# Nanobody mutations against a fungal ubiquitin-like protease domain

The target was a protein from Eurotiomycetidae fungi annotated as containing a ubiquitin-like protease family domain. The sequence used may be just one domain of it.

Target sequence: MTSLPNQTCSAAAVRKVQNEILAGLPLNTLYVVLYVRTDPPIANDFHWGLYFHTDYSGGFKYHVKNPSTDGKGWLADHGRTGGLLKSNLLCVVNQIARVPGDKVAQIDPIMRSYDENLNAMHGITCRVWVLAITQKLMDKSIVHCSSVKDLEAECLSVGNGYMVEAVNSR

Starting nanobody: EVQLQASGGGLVQPGGSLRLSCAASGIIRFRYLESWYRQAPGKQREVVATILLGQLKSYQDSVEGRFTISRDMAKNTVYLQMNSLKPEDTAVYFCNAILRGRGLEEYWGQGTQVTVSS

The two are predicted to dock like this:
Amino acid sequence: MTSLPNQTCSAAAVRKVQNEILAGLPLNTLYVVLYVRTDPPIANDFHWGLYFHTDYSGGFKYHVKNPSTDGKGWLADHGRTGGLLKSNLLCVVNQIARVPGDKVAQIDPIMRSYDENLNAMHGITCRVWVLAITQKLMDKSIVHCSSVKDLEAECLSVGNGYMVEAVNSR
Amino acid sequence: EVQLQASGGGLVQPGGSLRLSCAASGIIRFRYLESWYRQAPGKQREVVATILLGQLKSYQDSVEGRFTISRDMAKNTVYLQMNSLKPEDTAVYFCNAILRGRGLEEYWGQGTQVTVSS
């Protein structure tokens, strides 16, 4: 017997686990976060953002978007969230730094440093923006990785993993 | 259609180690929440370890530091590495997966027996 007949999972039970995991994350920790855009997902086609976990109930999400309806190009969309793990589209939560307490105040200004000139950034996308911010964090010795290209490849590999599992199930 | 197969149980002495495996088959999309549960004779089934999105982990207090949950994305398999085993860890161990498809769908594998005794 491989599986029992399944019941629809309780949303309350899942929400409880989401809250427990969120509350257990180390404080003052930075993550790259990726979201699938489609169903089924398309390889390398993700929305990119950053998350800074600052207390047991949440933190700050930082990302940029290009809403096609207003013609204004790329816009910053940053804010506090307690619902990071509630997104149905979230597929990558990749830790990139534990921020020392004396550098915590630098995070928000760094995250906002391109906000007035987003559309002047060469080839601007949400991914390009995340990698540019990560490079600034590396330059300030807050993030320690070999390169933003290696980080990009790592995040894409994790995100693409959803599709590999689905393909191999036949 | 989704099927889970737990394996890797056995008899070990206190202080020993085992690695449990939960292989999944069928059409699997958007792995969300994967867990190991255990049930000792006469007791209720309890959660031992959970991994969210294959990335974020949570453990029961009594096993933290001794057990490690992990996922091999290429093999579609979740592991529970159990070190420093104690007689109190004796139980049937079950794997559980909650997948995101057209809703949240929960699946259980068959149990695998772990016995820790001299």
């Amino acid at each position: 017997m491989t599986s029992l007949p399944n019941q629809t999972c309780s949303a309350a039970a899942v929400r409880k686990v989401q809250n427990e995991i969120l509350a257990g994350l180390p404080l003052n920790t930075l993550y790259v976060v990726l979201y699938v855009r489609t169903d089924p997902p398309i390889a390398n086609d993700f929305h990119w953002g950053l998350y800074f976990h600052t207390d047991y109930s949440g933190g700050f999400k930082y990302h940029v978007k290009n809403p096609s309806t207003d013609g204004k190009g790329w816009l910053a969309d940053h804010g506090r969230t307690g619902g990071l793990l509630k997104s149905n589209l979230l597929c990558v939560v990749n830790q990139i730094a534990r921020v020392p307490g004396d550098k915590v105040a630098q995070i928000d200004p760094i995250m906002r440093s391109y906000d007035e000139n987003l559309n002047a950034m060469h080839g601007i996308t949400c991914r390009v923006w995340v990698l540019a911010i990560t490079q600034k964090l590396m330059d300030k010795s807050i993030v320690h990785c070999s390169s933003v290209k290696d980080l990009e490849a790592e995040c894409l590999s994790v995100g693409n993993g959803y599709m590999v599992e689905a393909v191999n199930s036949r | 259609e989704v099927q889970l197969q737990a394996s890797g149980g056995g008899l070990v002495q206190p202080g020993g180690s085992l690695r449990l495996s939960c292989a999944a088959s069928g059409i699997i999309r958007f792995r969300y929440l994967e867990s190991w549960y255990r049930q000792a004779p006469g007791k209720q089934r309890e959660v031992v370890a959970t991994i969210l999105l294959g990335q974020l982990k949570s453990y029961q207090d009594s096993v933290e530091g001794r057990f490690t949950i992990s996922r091999d994305m290429a093999k579609n398999t979740v592991y529970l590495q159990m070190n420093s085993l104690k007689p109190e860890d004796t139980a049937v161990y079950f794997c559980n997966a909650i997948l995101r498809g057209r809703g949240l769908e929960e699946y259980w594998g068959q149990g695998t027996q772990v016995t820790v005794s001299s």

The site on the target included an N-terminal loop (N6 to C9), a helical surface (V14, V17, Q18, I21 and L85), a loop and strand (N88 to V93), and a stretch around Y162 and E165. Numbering is sequential along each chain and follows no antibody scheme.

Every structure here was predicted and every effect came from scoring the modelled interface, so nothing was measured. Each variant was made from the best design up to that point, called the parent, and compared with it. All mutations were in the nanobody.

## 1. G26S/F30E

The CDR1 pair G26S/F30E was neither favored nor disfavored by the calculation. G26 had only grazed target S169, and serine found no stable partner. F30 had rested against target P41 and Y162, contacts that glutamate did not keep, and the salt bridge from nanobody R29 to target D39 also disappeared. These losses cost surprisingly little, suggesting that the starting pose did not rely heavily on them. The parent was kept.

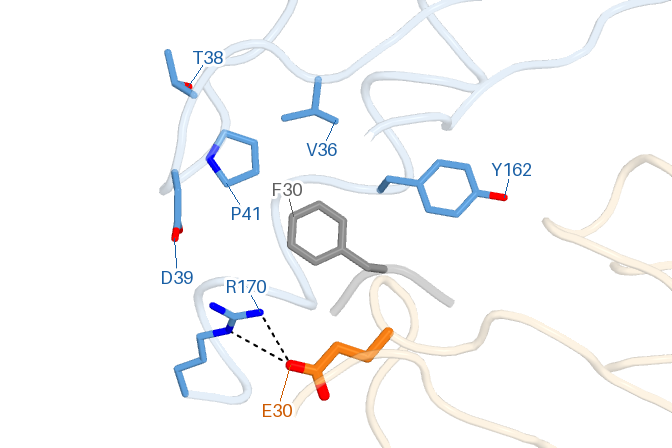
F30E near target D39, P41 and Y162, with the old side chain in gray, the new one in orange and target residues in blue. These views use one predicted model apiece and draw its polar contacts as dashes; the description keeps to bonds found in a majority of the models.

## 2. E105R

E105R, in CDR3, left predicted binding about where it was. The glutamate had no consistent contact, whereas arginine hydrogen-bonded to target N6 and lay against Q7, a natural fit for a long polar side chain. Elsewhere, nanobody L53 picked up target C91 while L56 lost target L85. The new contacts brought no net benefit, and the mutation was not retained.

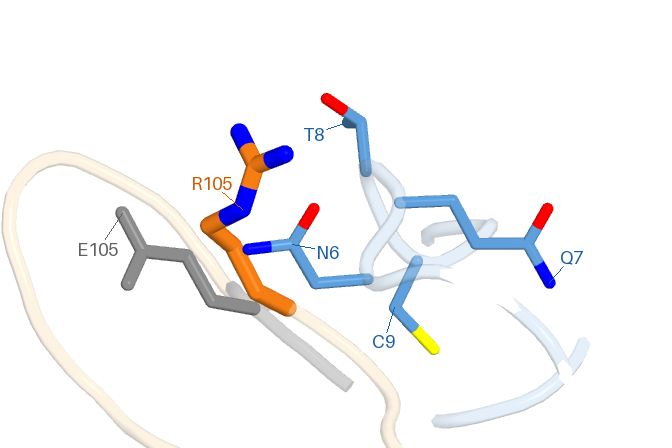
E105R beside target N6, Q7, T8 and C9.

## 3. S58K

With S58K in CDR2, the nanobody was more likely to bind, by the model. Serine had scarcely reached target I21, but lysine lay against both E20 and I21. Its hydrocarbon stem can cover a nonpolar surface, and its positive tip plausibly suited the acidic E20, although no salt bridge was seen. The gain came despite the loss of the salt bridge between framework R71 and target E165. This variant became the parent.

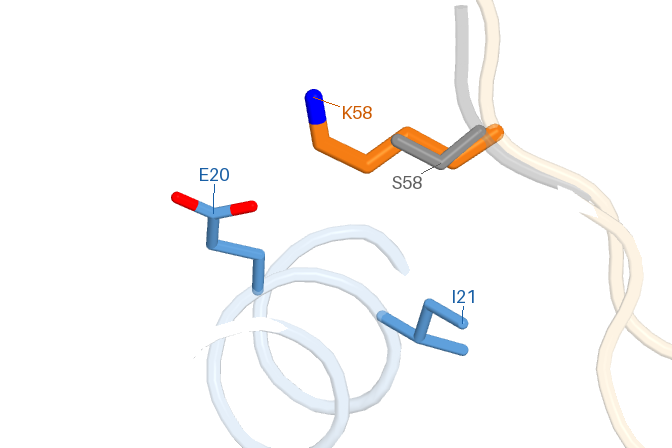
S58K with target E20 and I21.

## 4. Q55D

The calculation strongly disfavored Q55D. In the parent, this CDR2 glutamine hydrogen-bonded to the backbone of target C91 and V93 and touched V92 and V158. Aspartate kept none of that and merely brushed Y162, while neighboring L56 lost target L85. Aspartate is shorter and its side chain cannot donate a hydrogen bond, so it probably left an unpaired charge in rather nonpolar surroundings. Q55 stayed.

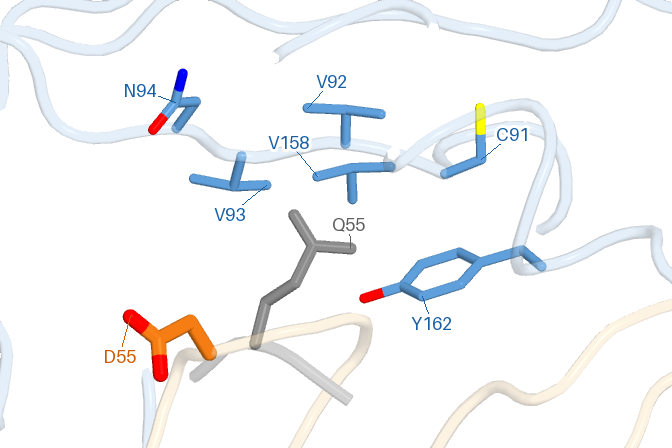
Q55D by the target's C91 to N94 segment, V158 and Y162.

## 5. L56N

L56N, also in CDR2, was about level with the parent by the score. Leucine had occupied a hydrophobic patch formed by target I21, L25, L85 and V93, while asparagine touched only P26. The pose shifted, so that nanobody L33, L52 and L53 lost hydrophobic contacts and I28, F30 and Y32 gained new ones with target Y162, L90 and I21, respectively. That rearrangement may have offset the missing leucine. The parent was unchanged.

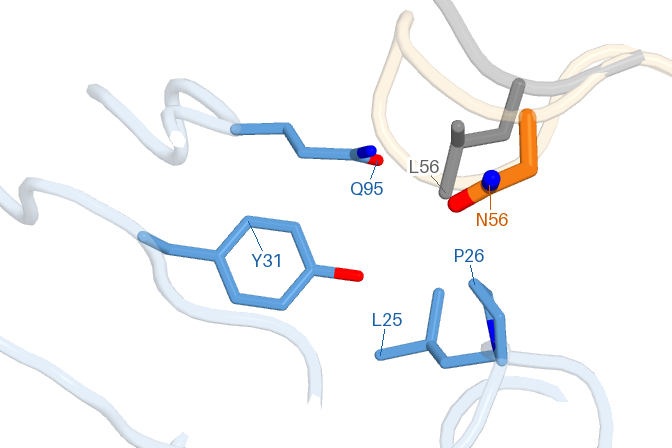
L56N near target L25, P26, Y31 and Q95, with the old binder laid onto the new pose.

## 6. E106D

Shortening a CDR3 acid with E106D made no appreciable difference to predicted binding. Both residues touched target C9, though the main-chain hydrogen bond between position 106 and target N6 was absent with aspartate. Neither that bond nor the extra methylene seemed important here, and E106 was kept.

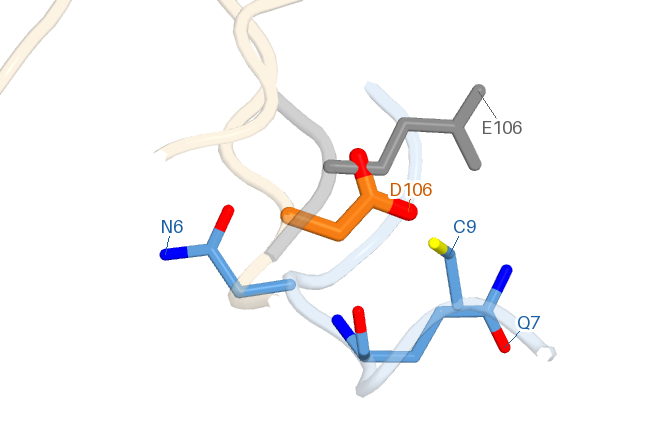
E106D next to target N6, Q7 and C9.

## 7. L53V

L53V was predicted to diminish binding. This CDR2 position kept its backbone hydrogen bond to target Y162, but valine no longer reached target L90. New contacts from nanobody F30, E106 and Y107 did not make up the difference. Since both side chains are hydrophobic, the likely issue was leucine's longer reach. The parent retained L53.

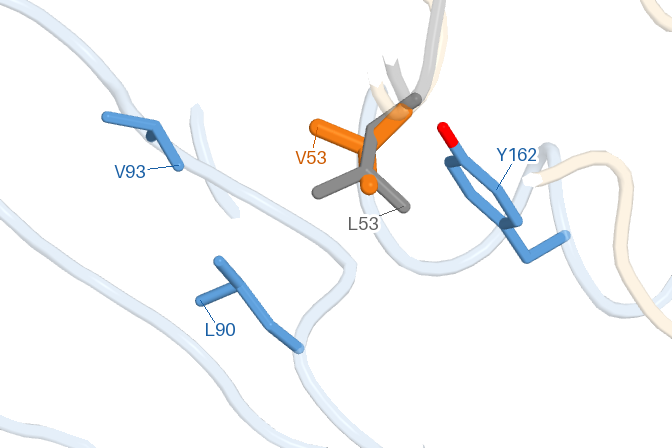
L53V among target L90, V93 and Y162.

## 8. Q55F

Q55F made the nanobody far less likely to bind, by the model. Phenylalanine touched target V93 but gave up glutamine's hydrogen bonds to the C91 and V93 backbone, along with its contacts to V92 and V158. Nanobody L56 also lost target L25. The rigid ring was probably too bulky to settle against the strand and offered nothing in place of the polar bonds. It was discarded.

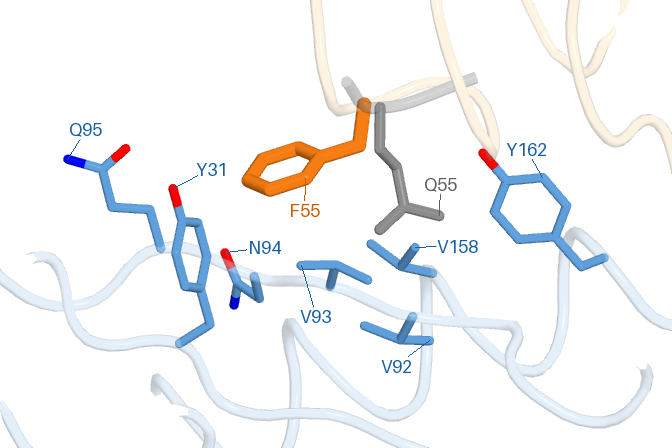
Q55F with target Y31, V92 to Q95, V158 and Y162.

## 9. Y32F/L56I

Y32F/L56I, spanning CDR1 and CDR2, was greatly inferior by the score. Y32 had touched target V14 and Q18 and hydrogen-bonded to Q18 and the L85 backbone. Without the hydroxyl, F32 kept only a nonbonded contact with Q18. Isoleucine at 56 retained target V93 but lost I21, L25 and L85. The pose moved, bringing framework R71 and M73 to target E165 and taking CDR3 I98 away from C9.

The tolerance of L56N makes the lost hydroxyl a reasonable suspect, but isoleucine's branching could have caused its own trouble, and neither mutation was tested alone. Both were dropped.

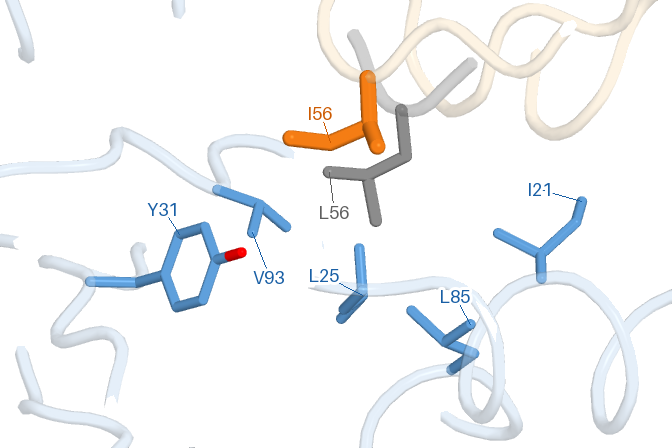
L56I with target I21, L25, Y31, L85 and V93.

## 10. I98L/L104I

Exchanging isomers in CDR3 with I98L/L104I was disfavored by the calculation. Position 98 kept target C9 but lost V14. Position 104 preserved its main-chain hydrogen bond to C9 and its contact with V14, and added packing against C9. Nanobody E106 and Y107 also gained contacts with the target's N-terminal loop. These changes did not clearly explain the decline or show which mutation caused it. The parent stood.

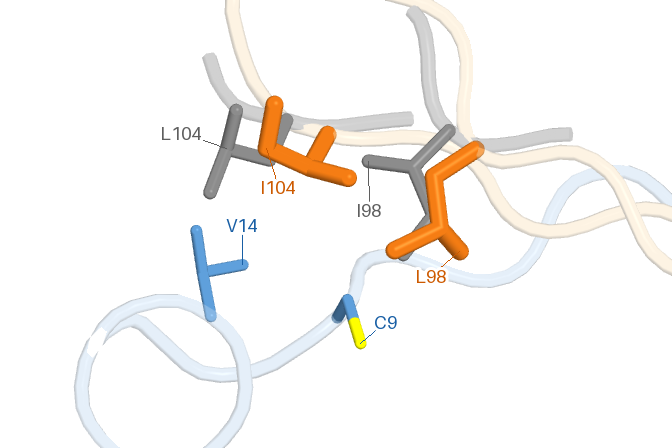
L104I and I98L beside target C9 and V14.

## 11. G54L

By the model, G54L was less likely to bind than the parent. Leucine kept this CDR2 position's backbone hydrogen bond to target Y162 and added side-chain contact with it. However, the pose shifted, and nanobody Q55 lost its bond to the target C91 backbone, L56 lost L25, and I98 lost C9. Glycine's small size or backbone freedom may have been what let its neighbors seat properly, and it stayed.

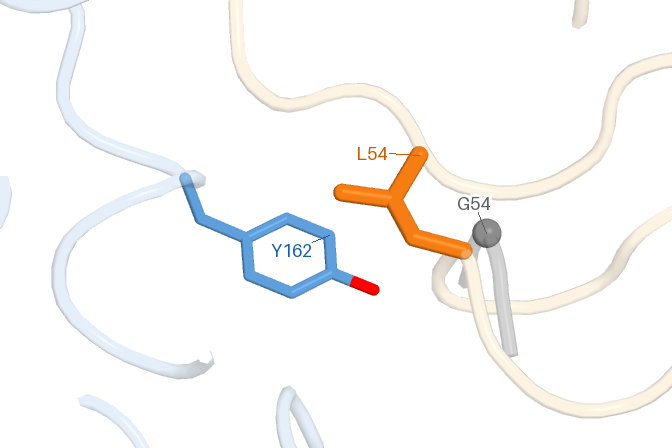
G54L next to target Y162.

## 12. L104Y

L104Y in CDR3 was predicted to boost binding. Leucine had touched target V14 and made a main-chain hydrogen bond to C9. Tyrosine lacked that bond in this structure but spread across C9, A11 and V14. The pose adjusted, with nanobody R31 and R71 forming salt bridges to target E165 and I98 leaving C9. The broad ring probably covered these small nonpolar residues better, though the salt bridges may have contributed. The new parent carried S58K/L104Y.

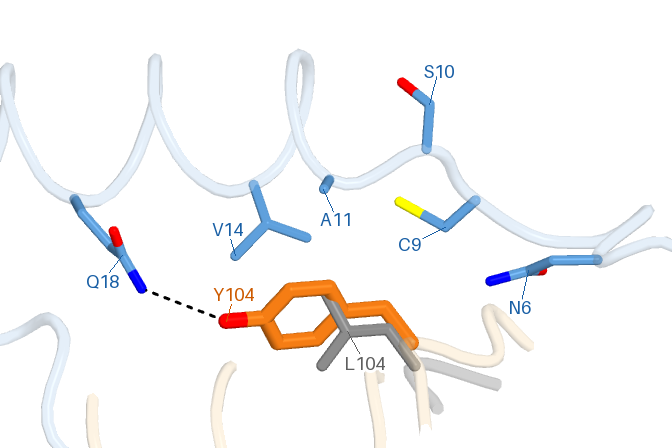
L104Y with target N6, C9, S10, A11, V14 and Q18.

## 13. I98V

The calculation was essentially indifferent to I98V. In this parent, I98 made only glancing contact with target C9 and V14, and valine did the same. With Y104 covering that surface, the removed methyl group apparently had little to do. I98 was kept.

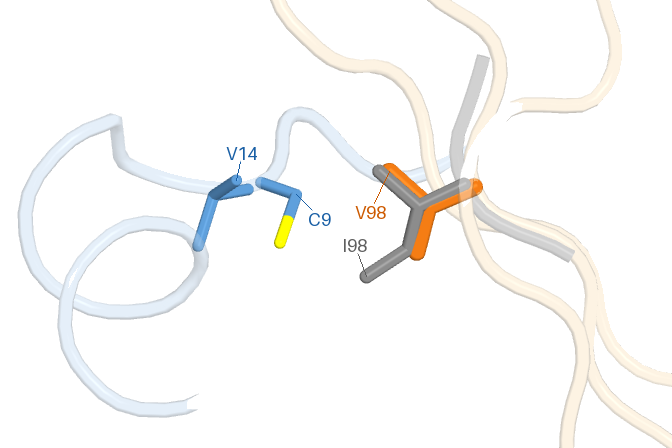
I98V near target C9 and V14.

## 14. Q55I

Q55I was inferior to the parent by the score. Isoleucine rested against target V93 but lost glutamine's contact with V92 and its hydrogen bonds to the C91 and V93 backbone. In this setting, the nonpolar contact apparently did not repay the lost bonds, so the parent kept Q55.

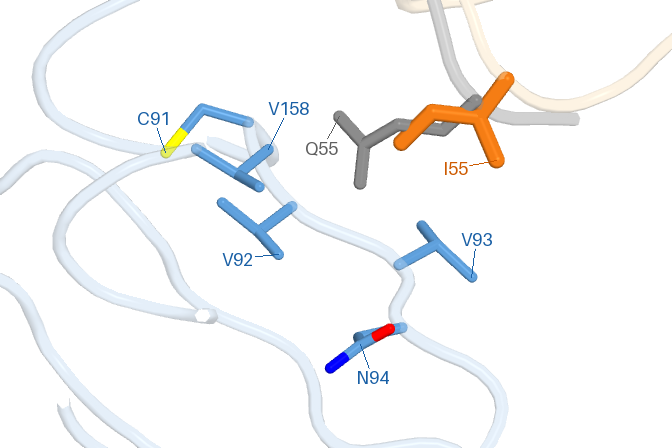
Q55I alongside target C91 to N94 and V158.

## 15. L33F/K58Y

Introducing aromatic rings with L33F/K58Y was predicted to weaken binding. In CDR1, F33 extended leucine's contact with target V17 to include Q18 and I21. In CDR2, Y58 touched target G24 instead of E20 and I21. Nanobody L56 lost I21, and R71 lost its salt bridge to target E165. The phenylalanine may have crowded L56, or the loss of the useful lysine may have been enough. The pair could not separate these explanations and was not carried forward.

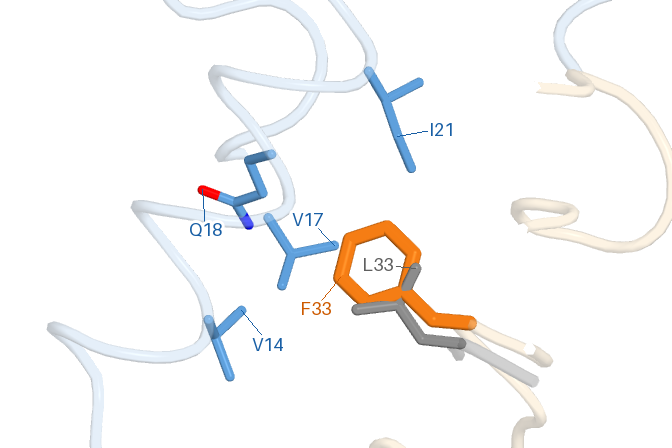
L33F against target V14, V17, Q18 and I21.

## 16. Q55V/E105R

Q55V/E105R was favored by the calculation. Valine touched target V93 and gave up glutamine's bonds to the strand backbone and its contact with V92. R105 only skimmed target Q7 and T8, where glutamate had no lasting contact. The pose shifted: nanobody F30 gained a main-chain hydrogen bond to target Y162, R100 also bonded to Y162, and M73 met V158. Meanwhile, K58 lost target I21, and the R31 and R71 salt bridges to E165 disappeared.

The mutated residues' own contacts explained little, so the benefit may have come from the new pose. Valine, being smaller than isoleucine or phenylalanine and uncharged unlike aspartate, might have permitted that move. Still, Q55V was never tested alone, and E105R had been neutral only in a different parent, so neither can take the credit. Both were kept.

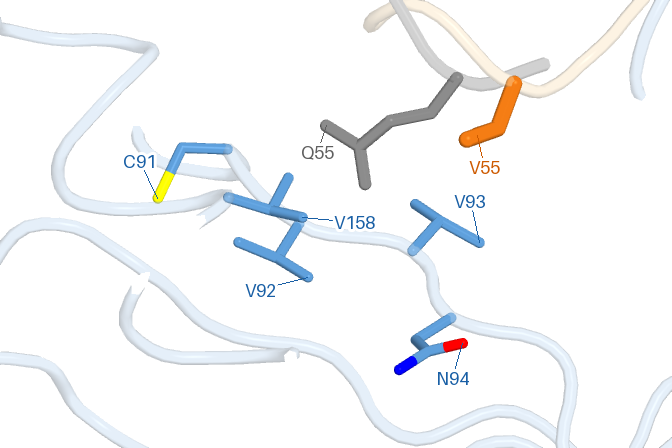
Q55V by target C91 to N94 and V158.

## The final design and what the target favors

The best design was Q55V/S58K/L104Y/E105R relative to the start. It was far superior to the starting nanobody by the score, and its interface was predicted with confidence.

Final nanobody: EVQLQASGGGLVQPGGSLRLSCAASGIIRFRYLESWYRQAPGKQREVVATILLGVLKKYQDSVEGRFTISRDMAKNTVYLQMNSLKPEDTAVYFCNAILRGRGYREYWGQGTQVTVSS

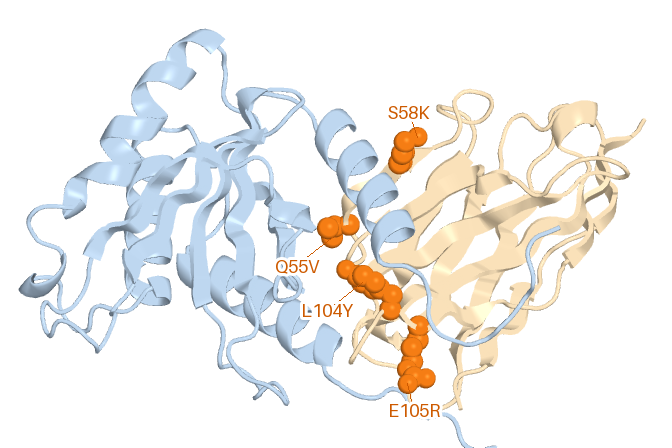
The whole final complex, with the target in pale blue, the nanobody in pale orange and the side chains that differ from the start as orange spheres.

The predictions favored broad nonpolar coverage of the target's helical surface and adjoining strand. In the final model, nanobody Y32 and L33 met target V14, L52 and L56 covered I21 and L85, and L53 reached L90, C91 and Y162. Y32 also hydrogen-bonded to target Q18 and the L85 backbone, while R100 bonded to Y162 and the backbone of the S87 to L90 loop. F30 lay against target P41, Y162 and M163. Not every such contact was essential, since variants lacking F30 or L56 had held level in earlier parents.

The best-supported choices were the ones tested singly: tyrosine at 104 over target C9, A11 and V14, lysine at 58 beside target E20, a leucine's reach at 53, and glycine at 54. Position 55 favored glutamine for its bonds to the strand, or compact valine when accompanied by R105 and a shifted pose. Small changes at 98 and 106 mattered little on their own, and salt bridges to target E165 appeared dispensable.

The predictions argued against aspartate, phenylalanine or isoleucine at 55, valine at 53 and leucine at 54. They also disfavored Y32F/L56I, I98L/L104I and L33F/K58Y as pairs, so conservative-looking swaps and larger rings both deserve caution at this site.